# A minibinder for an RNA 2',3'-cyclic phosphodiesterase

A phenylalanine sat on a strand of the target, amid a site crowded with arginines. That target was an RNA 2',3'-cyclic phosphodiesterase from unclassified Acidobacteriota, possibly a single domain of it, and facing it was a helical minibinder of 91 residues. Every structure here was computed, and every outcome was predicted from those models rather than measured.

Target: MRLFVAVELEPRVAAQIAECSRELRRRAEAMAPRARVSWVPPERLHVTVRFIGQADETRVTAIGSALEPALTTRRFDIVAAGMGAFPERGRPRVLWAGVTGGQDALGNLAREVSGRLESCGVARDERPFRPHVTLARIRDPGGLRSGPLLAGLVDQVFGSSPVDAITLFESRPSSSGHVDVPLRRTRLG

Starting binder: GLEELYAELESLLAEVIRDSAALRDMMREMREDAEEIARQGLSDEALEDYVFDVLADILESQGQQEPFFRNPDVFDDVFDLWLEIIRTLRR

Structure prediction before any mutation:
Amino acid sequence: MRLFVAVELEPRVAAQIAECSRELRRRAEAMAPRARVSWVPPERLHVTVRFIGQADETRVTAIGSALEPALTTRRFDIVAAGMGAFPERGRPRVLWAGVTGGQDALGNLAREVSGRLESCGVARDERPFRPHVTLARIRDPGGLRSGPLLAGLVDQVFGSSPVDAITLFESRPSSSGHVDVPLRRTRLG
Amino acid sequence: GLEELYAELESLLAEVIRDSAALRDMMREMREDAEEIARQGLSDEALEDYVFDVLADILESQGQQEPFFRNPDVFDDVFDLWLEIIRTLRR
Repeated sequence: MRLFVAVELEPRVAAQIAECSRELRRRAEAMAPRARVSWVPPERLHVTVRFIGQADETRVTAIGSALEPALTTRRFDIVAAGMGAFPERGRPRVLWAGVTGGQDALGNLAREVSGRLESCGVARDERPFRPHVTLARIRDPGGLRSGPLLAGLVDQVFGSSPVDAITLFESRPSSSGHVDVPLRRTRLG
Repeated sequence: GLEELYAELESLLAEVIRDSAALRDMMREMREDAEEIARQGLSDEALEDYVFDVLADILESQGQQEPFFRNPDVFDDVFDLWLEIIRTLRR
């Protein structure tokens, strides 16, 4: 199973992001109809807290047990705002919506989750935590250019989303991309 | 054979990943994921799209997204070779 831990978005915030993502999709199709872009569907929009990767059944069970108790990190809000691409200029490879509030609290949450997962053979992630919502991955940008694509959208505000739980997901392949299967929900303090 | 393909993959990854421990971690992850993807029985078209998405996930999780996307020719070569490895495992 391919596993990750994420925070889900409040439905109204997810809908605001999805509306803006549909505008990006329209622009991309007009600008570069031959570009190969994988758009994240609205039901899969999330903020990844910890990517785990491939796990066998024994490790999945251990991870589930490690995440069974409520977390000590207290509930908080995040603010979803901003849009960007990576690279910022030229031919984009990733399109994302930003998190502009609650980053420190998400960082604390990510450290607690990583700490629980160490006993399961999931190495600690020492890198700076950079929360975001992936909207699309671009296999072949063709004629896409980040600046024109994002024009007028970089300062969008999508809203405040409460964080009161994390969800352990399995990422499964499908004929139309990925399906994220919830395996466990763990409450915050 | 398969081990020659993995040796070539490691050489390509080493063009971007300078740290020995990071390179070993990347190779370990890509070997494990290749074996799992090969077992999933995807159509040829679905396989290619899924392999791309998984590679992008691995690069992000290993802190290598930025370096590889700034070296798109190396990224494309890594993707093509890894897809060939997965196709070889499926046979």

The binder laid its third helix along the target's R2, F51, R137 and R139, while its fourth and fifth helices reached F86 and R93. Each mutant was built on the running best and compared with it.

## D57→W/E66→M

This mutant ranked about the same and was set aside. Tryptophan gave up salt bridges to the target's R2 and R137 to pack against R2, F4 and F51, while methionine traded contact with F86 for P87. Gains and losses may have cancelled.

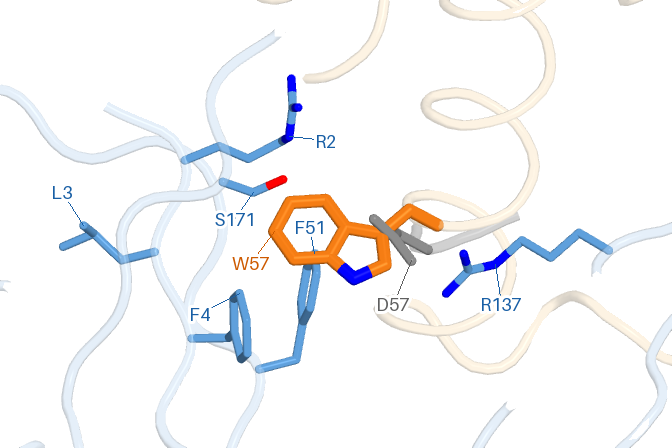
D57→W near the target's R2, F4, F51 and R137, with the old side chain gray, the new one orange and target residues blue. In every panel, a dashed line is a polar contact in that particular model; the text follows the consensus of the predictions, so the two can differ.

## D76→E

D76→E left the ranking much as it was and was not kept. The longer acid on the fifth helix made the same salt bridge to the target's R93.

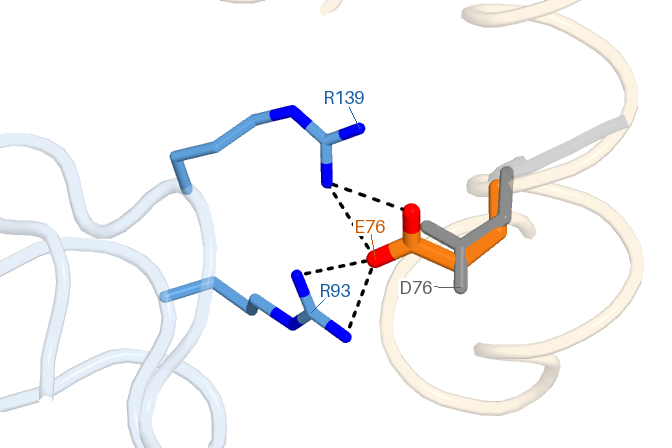
D76→E beside the target's R93 and R139.

## S61→G

S61→G ranked better and became the running best. Glycine lost serine's packing against the target's F51 but preserved the backbone hydrogen bond to R127. The contacts alone did not explain the gain.

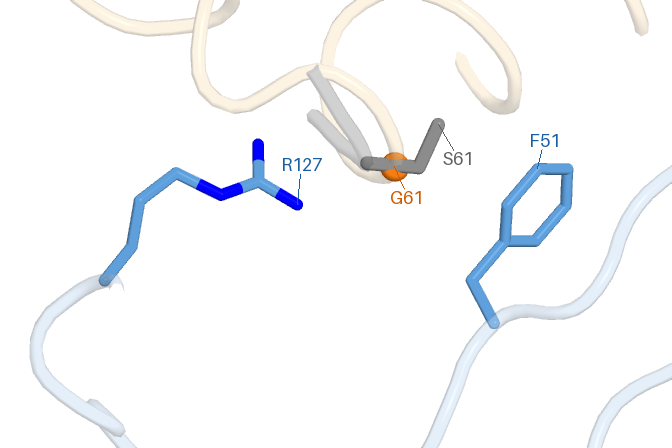
S61→G with the target's F51 and R127.

## D53→Y

Tyrosine here ranked better and was carried forward. Aspartate had rested against the target's H178; tyrosine also packed against R137 and hydrogen-bonded to S171. A ring with a polar tip apparently suited this spot, even though the binder's D57 and E60 lost their salt bridges to R137.

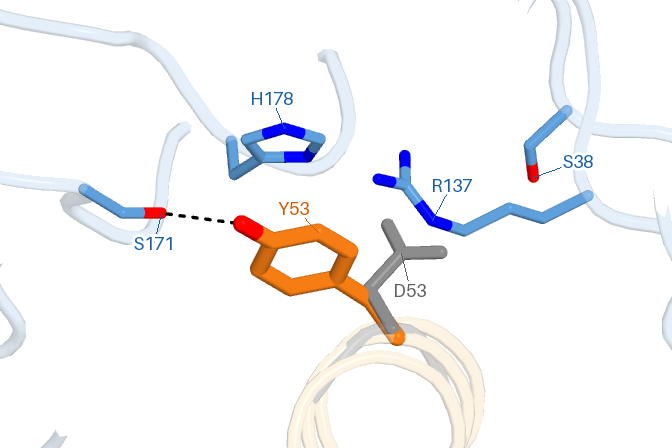
D53→Y among the target's R137, S171 and H178.

## Y50→Q/I58→W

The pair ranked far worse and was dropped. The binder's Y50 had lain against the target's P173 and H178, whereas glutamine offered just a hydrogen bond to H178. W58, like the isoleucine before it, only grazed the target. Losing the ring was a plausible cause, though tryptophan could also have crowded the binder's fold.

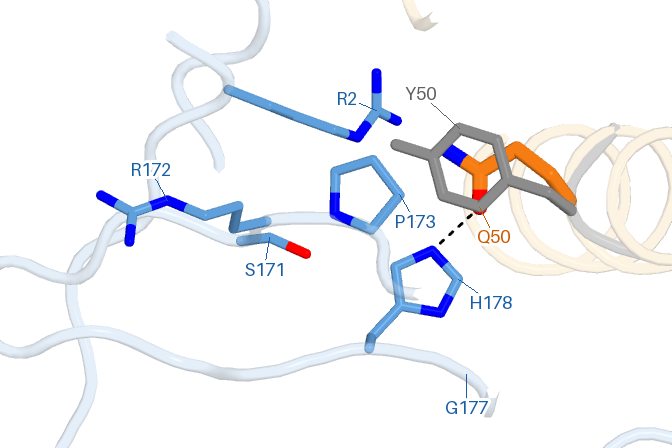
Y50→Q near the target's P173 and H178.

## P72→L

With P72→L the ranking held steady, and proline stayed. Leucine turned a glancing contact with the target's R93 into real packing, which evidently added little.

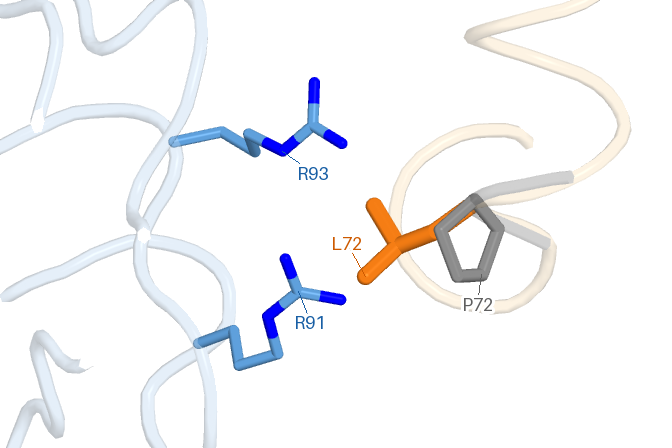
P72→L facing the target's R91 and R93.

## E29→K/F75→L

This mutant ranked worse and was discarded. On the second helix, lysine reached the target's F51, but put a positive charge where glutamate had brushed R2. On the fifth, leucine lost most of phenylalanine's contact with the target's R93. Either could have been responsible.

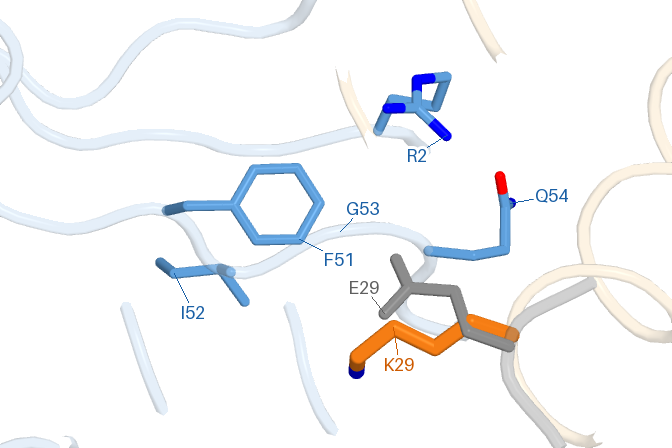
E29→K near the target's R2, F51 and Q54.

## A56→G

A56→G made no real difference and was not adopted. Both residues merely skimmed the target's R137, so the methyl group seemed to contribute little.

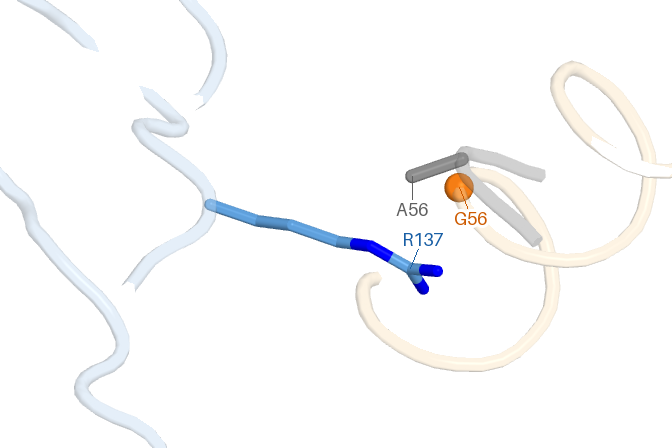
A56→G opposite the target's R137.

## F69→L

Leucine at 69 ranked worse, so phenylalanine remained. From the fourth helix, the ring had spanned the target's F86, P87, R93 and V94. Leucine reached only F86 and R93, and the binder's F75 also slipped off R93. In this design, the thinner packing probably mattered.

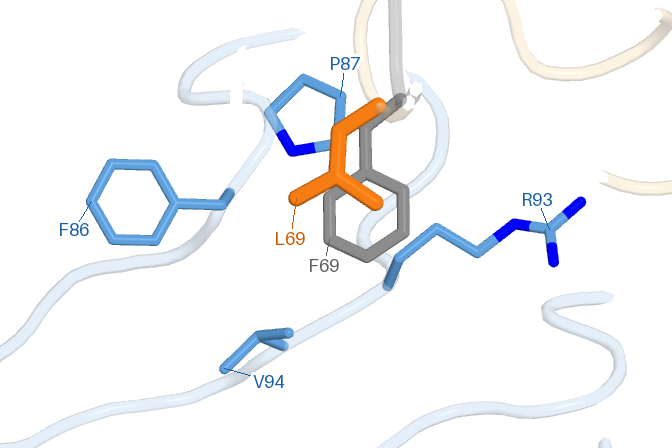
F69→L against the target's F86, P87, R93 and V94.

## E48→R/Y53→E

These swaps ranked worse and were left behind. R48 replaced a salt bridge to the target's R139 with a like charge close by. E53 hydrogen-bonded to the target's S38 and H178, but gave up tyrosine's contacts with R137 and S171. This mutant could not separate the two effects.

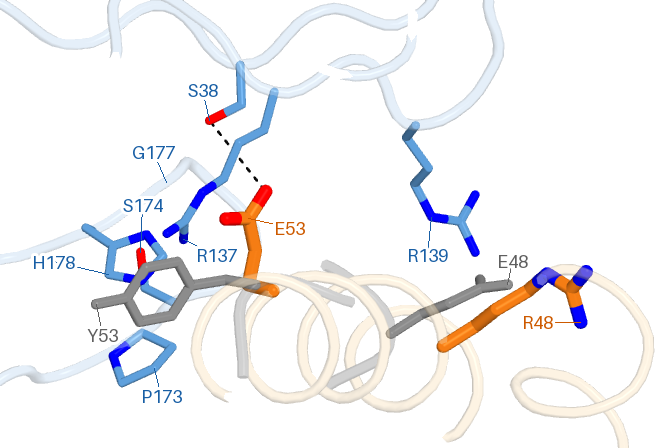
Y53→E and E48→R with the target's S38, R137, R139 and H178.

## F79→Y

The ranking stayed level with F79→Y, and the running best stood. Tyrosine made only faint contact with the target's R139, where phenylalanine had packed, suggesting some slack at this position.

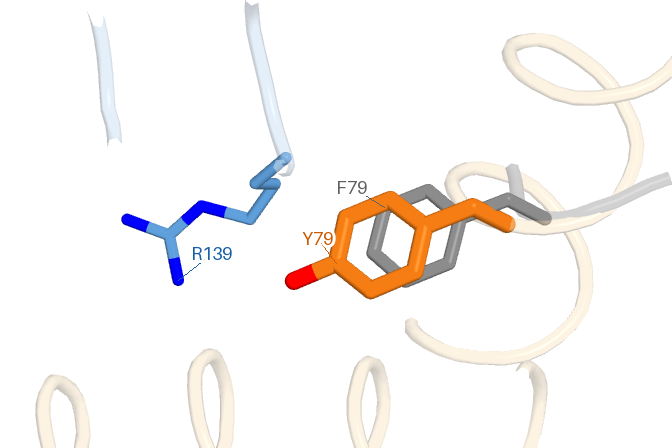
F79→Y beside the target's R139.

## D33→H/Y50→T/I58→D

This triple ranked far worse and was rejected. The swaps removed an acid paired with the target's R2, took the ring away from P173 and H178, and put a charge at a hydrophobic position that hardly met the target. The model could not place the binder reliably, so the new contacts were unknown.

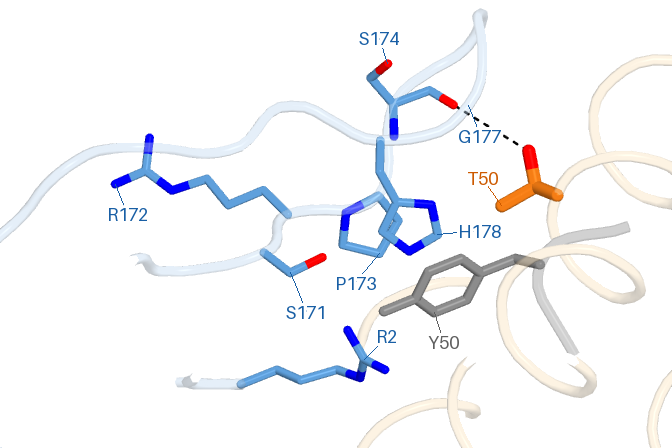
Y50→T with the target's P173 and H178.

## D57→M/P72→D

Together these ranked better and became the running best. Methionine surrendered the salt bridge to the target's R2 but still packed against F51, while D72 formed salt bridges with R91 and R93. An acid may have suited those arginines better than proline or leucine had, but neither swap was tested alone.

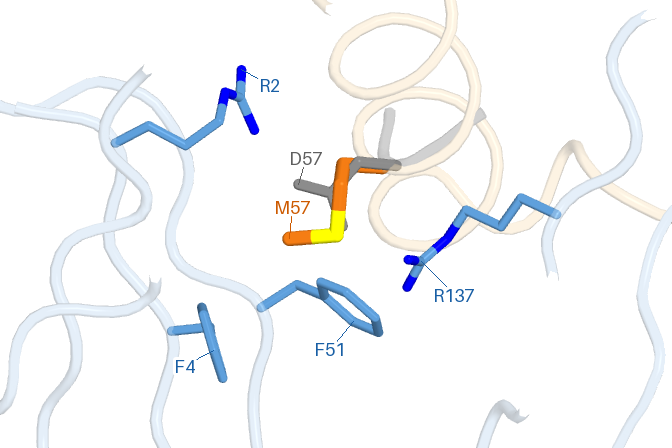
D57→M near the target's R2, F4, F51 and R137.

## E60→A/F69→L/R70→E

The mutant ranked far worse and was not retained. Alanine still touched the target's F51 but lost the hydrogen bond to H132, and leucine again let go of P87 and V94. Position 70 stayed at the fringe of the target's F86 and P87 with either charge, so its contacts revealed little.

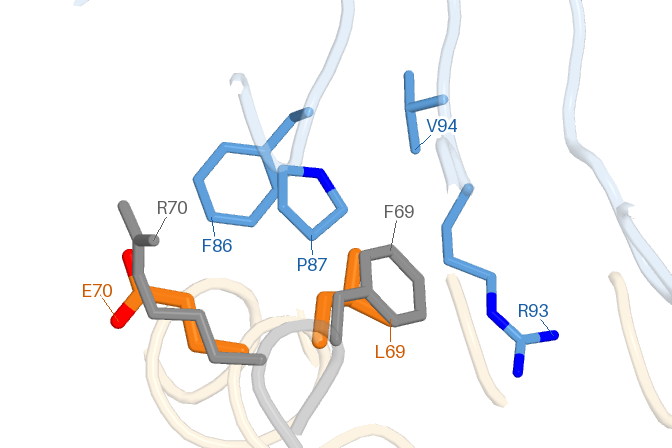
F69→L and R70→E by the target's F86, P87, R93 and V94.

## E48→R

On its own, E48→R ranked about the same and was not kept. Salt bridges to the target's R36 and R139 vanished, leaving only a slight touch on R139. That pointed to Y53→E as the likelier problem in the earlier pair, although the background had since changed.

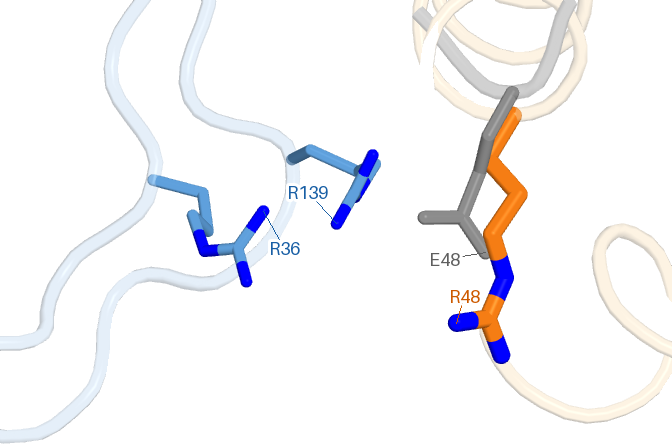
E48→R near the target's R36 and R139.

## E36→A/A56→L/D76→E

This combination ranked better and took over as the running best. Alanine kept the contact with the target's Q54, leucine packed against R137 where alanine had fallen short, and E76 bridged to R139 as well as R93. D76→E had been neutral in the starting design, where it bridged to R93 alone, and no single swap could claim this gain.

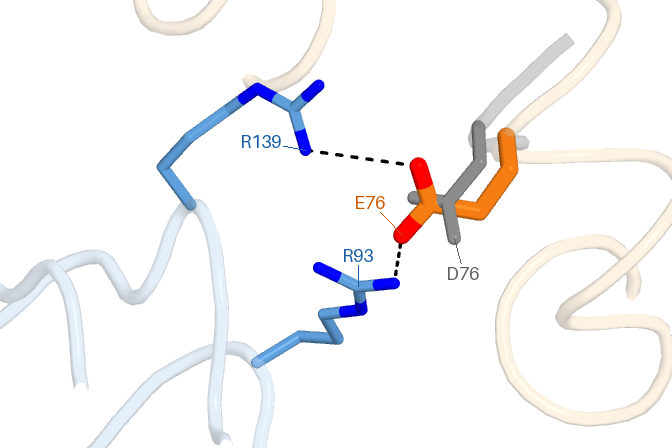
D76→E with the target's R93 and R139.

## F52→M/F79→W

These two ranked worse and were dropped. Methionine held on to the target's R139 but lost I138, tryptophan scarcely reached R139, and the binder's E48 lost its salt bridge there. Since tyrosine at 79 had loosened its contact harmlessly, suspicion leaned toward F52→M, though tryptophan's bulk remained a possibility.

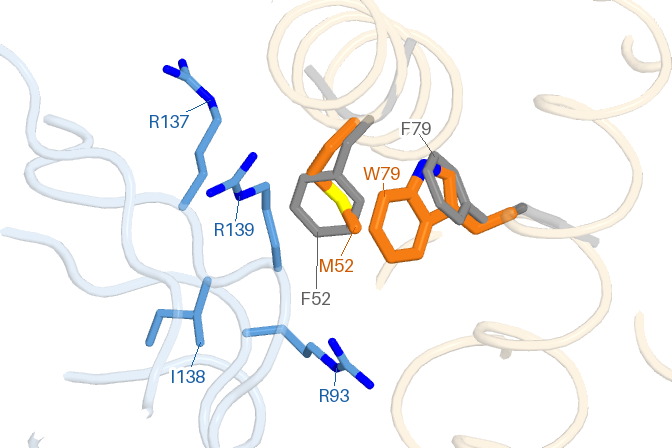
F52→M and F79→W around the target's I138 and R139.

## E60→A/F69→L

This pair ranked about the same, leaving the running best unchanged. Contacts with the target's H132, P87 and V94 were lost as before, while the binder's E76 gained a salt bridge to R91. The cost of leucine therefore seemed to depend on its surroundings. The earlier steep fall might have come from R70→E, or the swaps adopted since might have cushioned these losses.

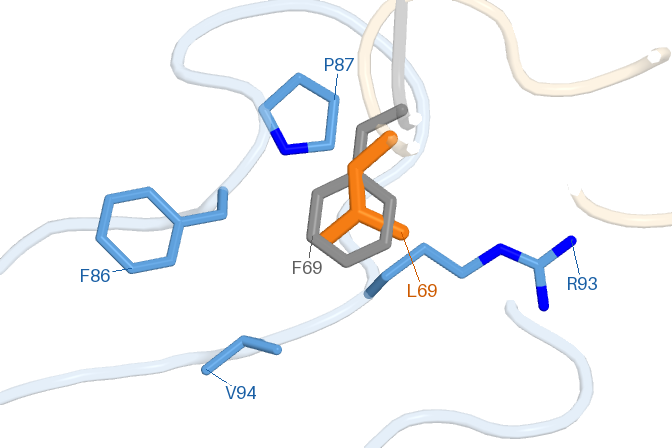
F69→L against the target's F86, P87, R93 and V94.

## What the target wanted

The overall best carried E36→A/D53→Y/A56→L/D57→M/S61→G/P72→D/D76→E. It ranked far better than the start, with a confidently predicted interface.

Final binder: GLEELYAELESLLAEVIRDSAALRDMMREMREDAEAIARQGLSDEALEDYVFYVLLMILEGQGQQEPFFRNDDVFEDVFDLWLEIIRTLRR

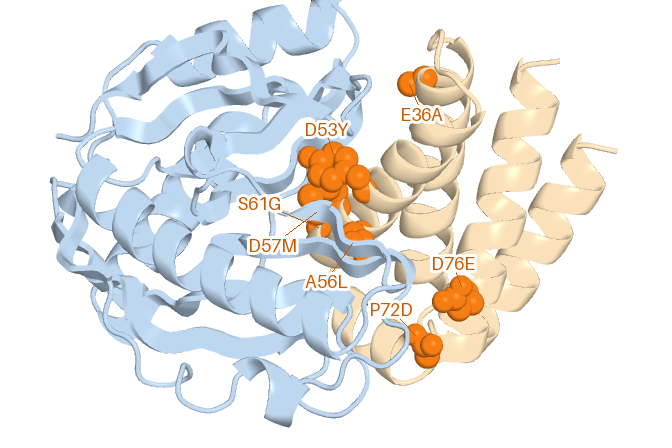
The final complex, with the target pale blue, the binder pale orange and side chains that differ from the start as orange spheres.

The predictions favored aromatic rings along the binder's third helix: Y50 on the target's P173 and H178, F52 on I138 and R139, and Y53 among R137, S171 and H178. Glycine was preferred to serine at binder position 61, and that swap and D53→Y were the only gains traced to single changes. The binder's F69 covered the target's F86 patch more fully than leucine did, though it was not always needed.

Around these, the best model placed hydrophobic L56 and M57 against the target's R137 and F51, with acids at binder positions 29 and 33 for R2, 49 for R36, and 72 and 76 for R93. Not every salt bridge counted, since the binder's E48 could be reversed without evident cost.

The changes to avoid were replacing the rings at binder positions 50, 52 and 53 and, less surely, disturbing I58, R70 or the pair E29 and F75. Each of those warnings came from swaps made in combination.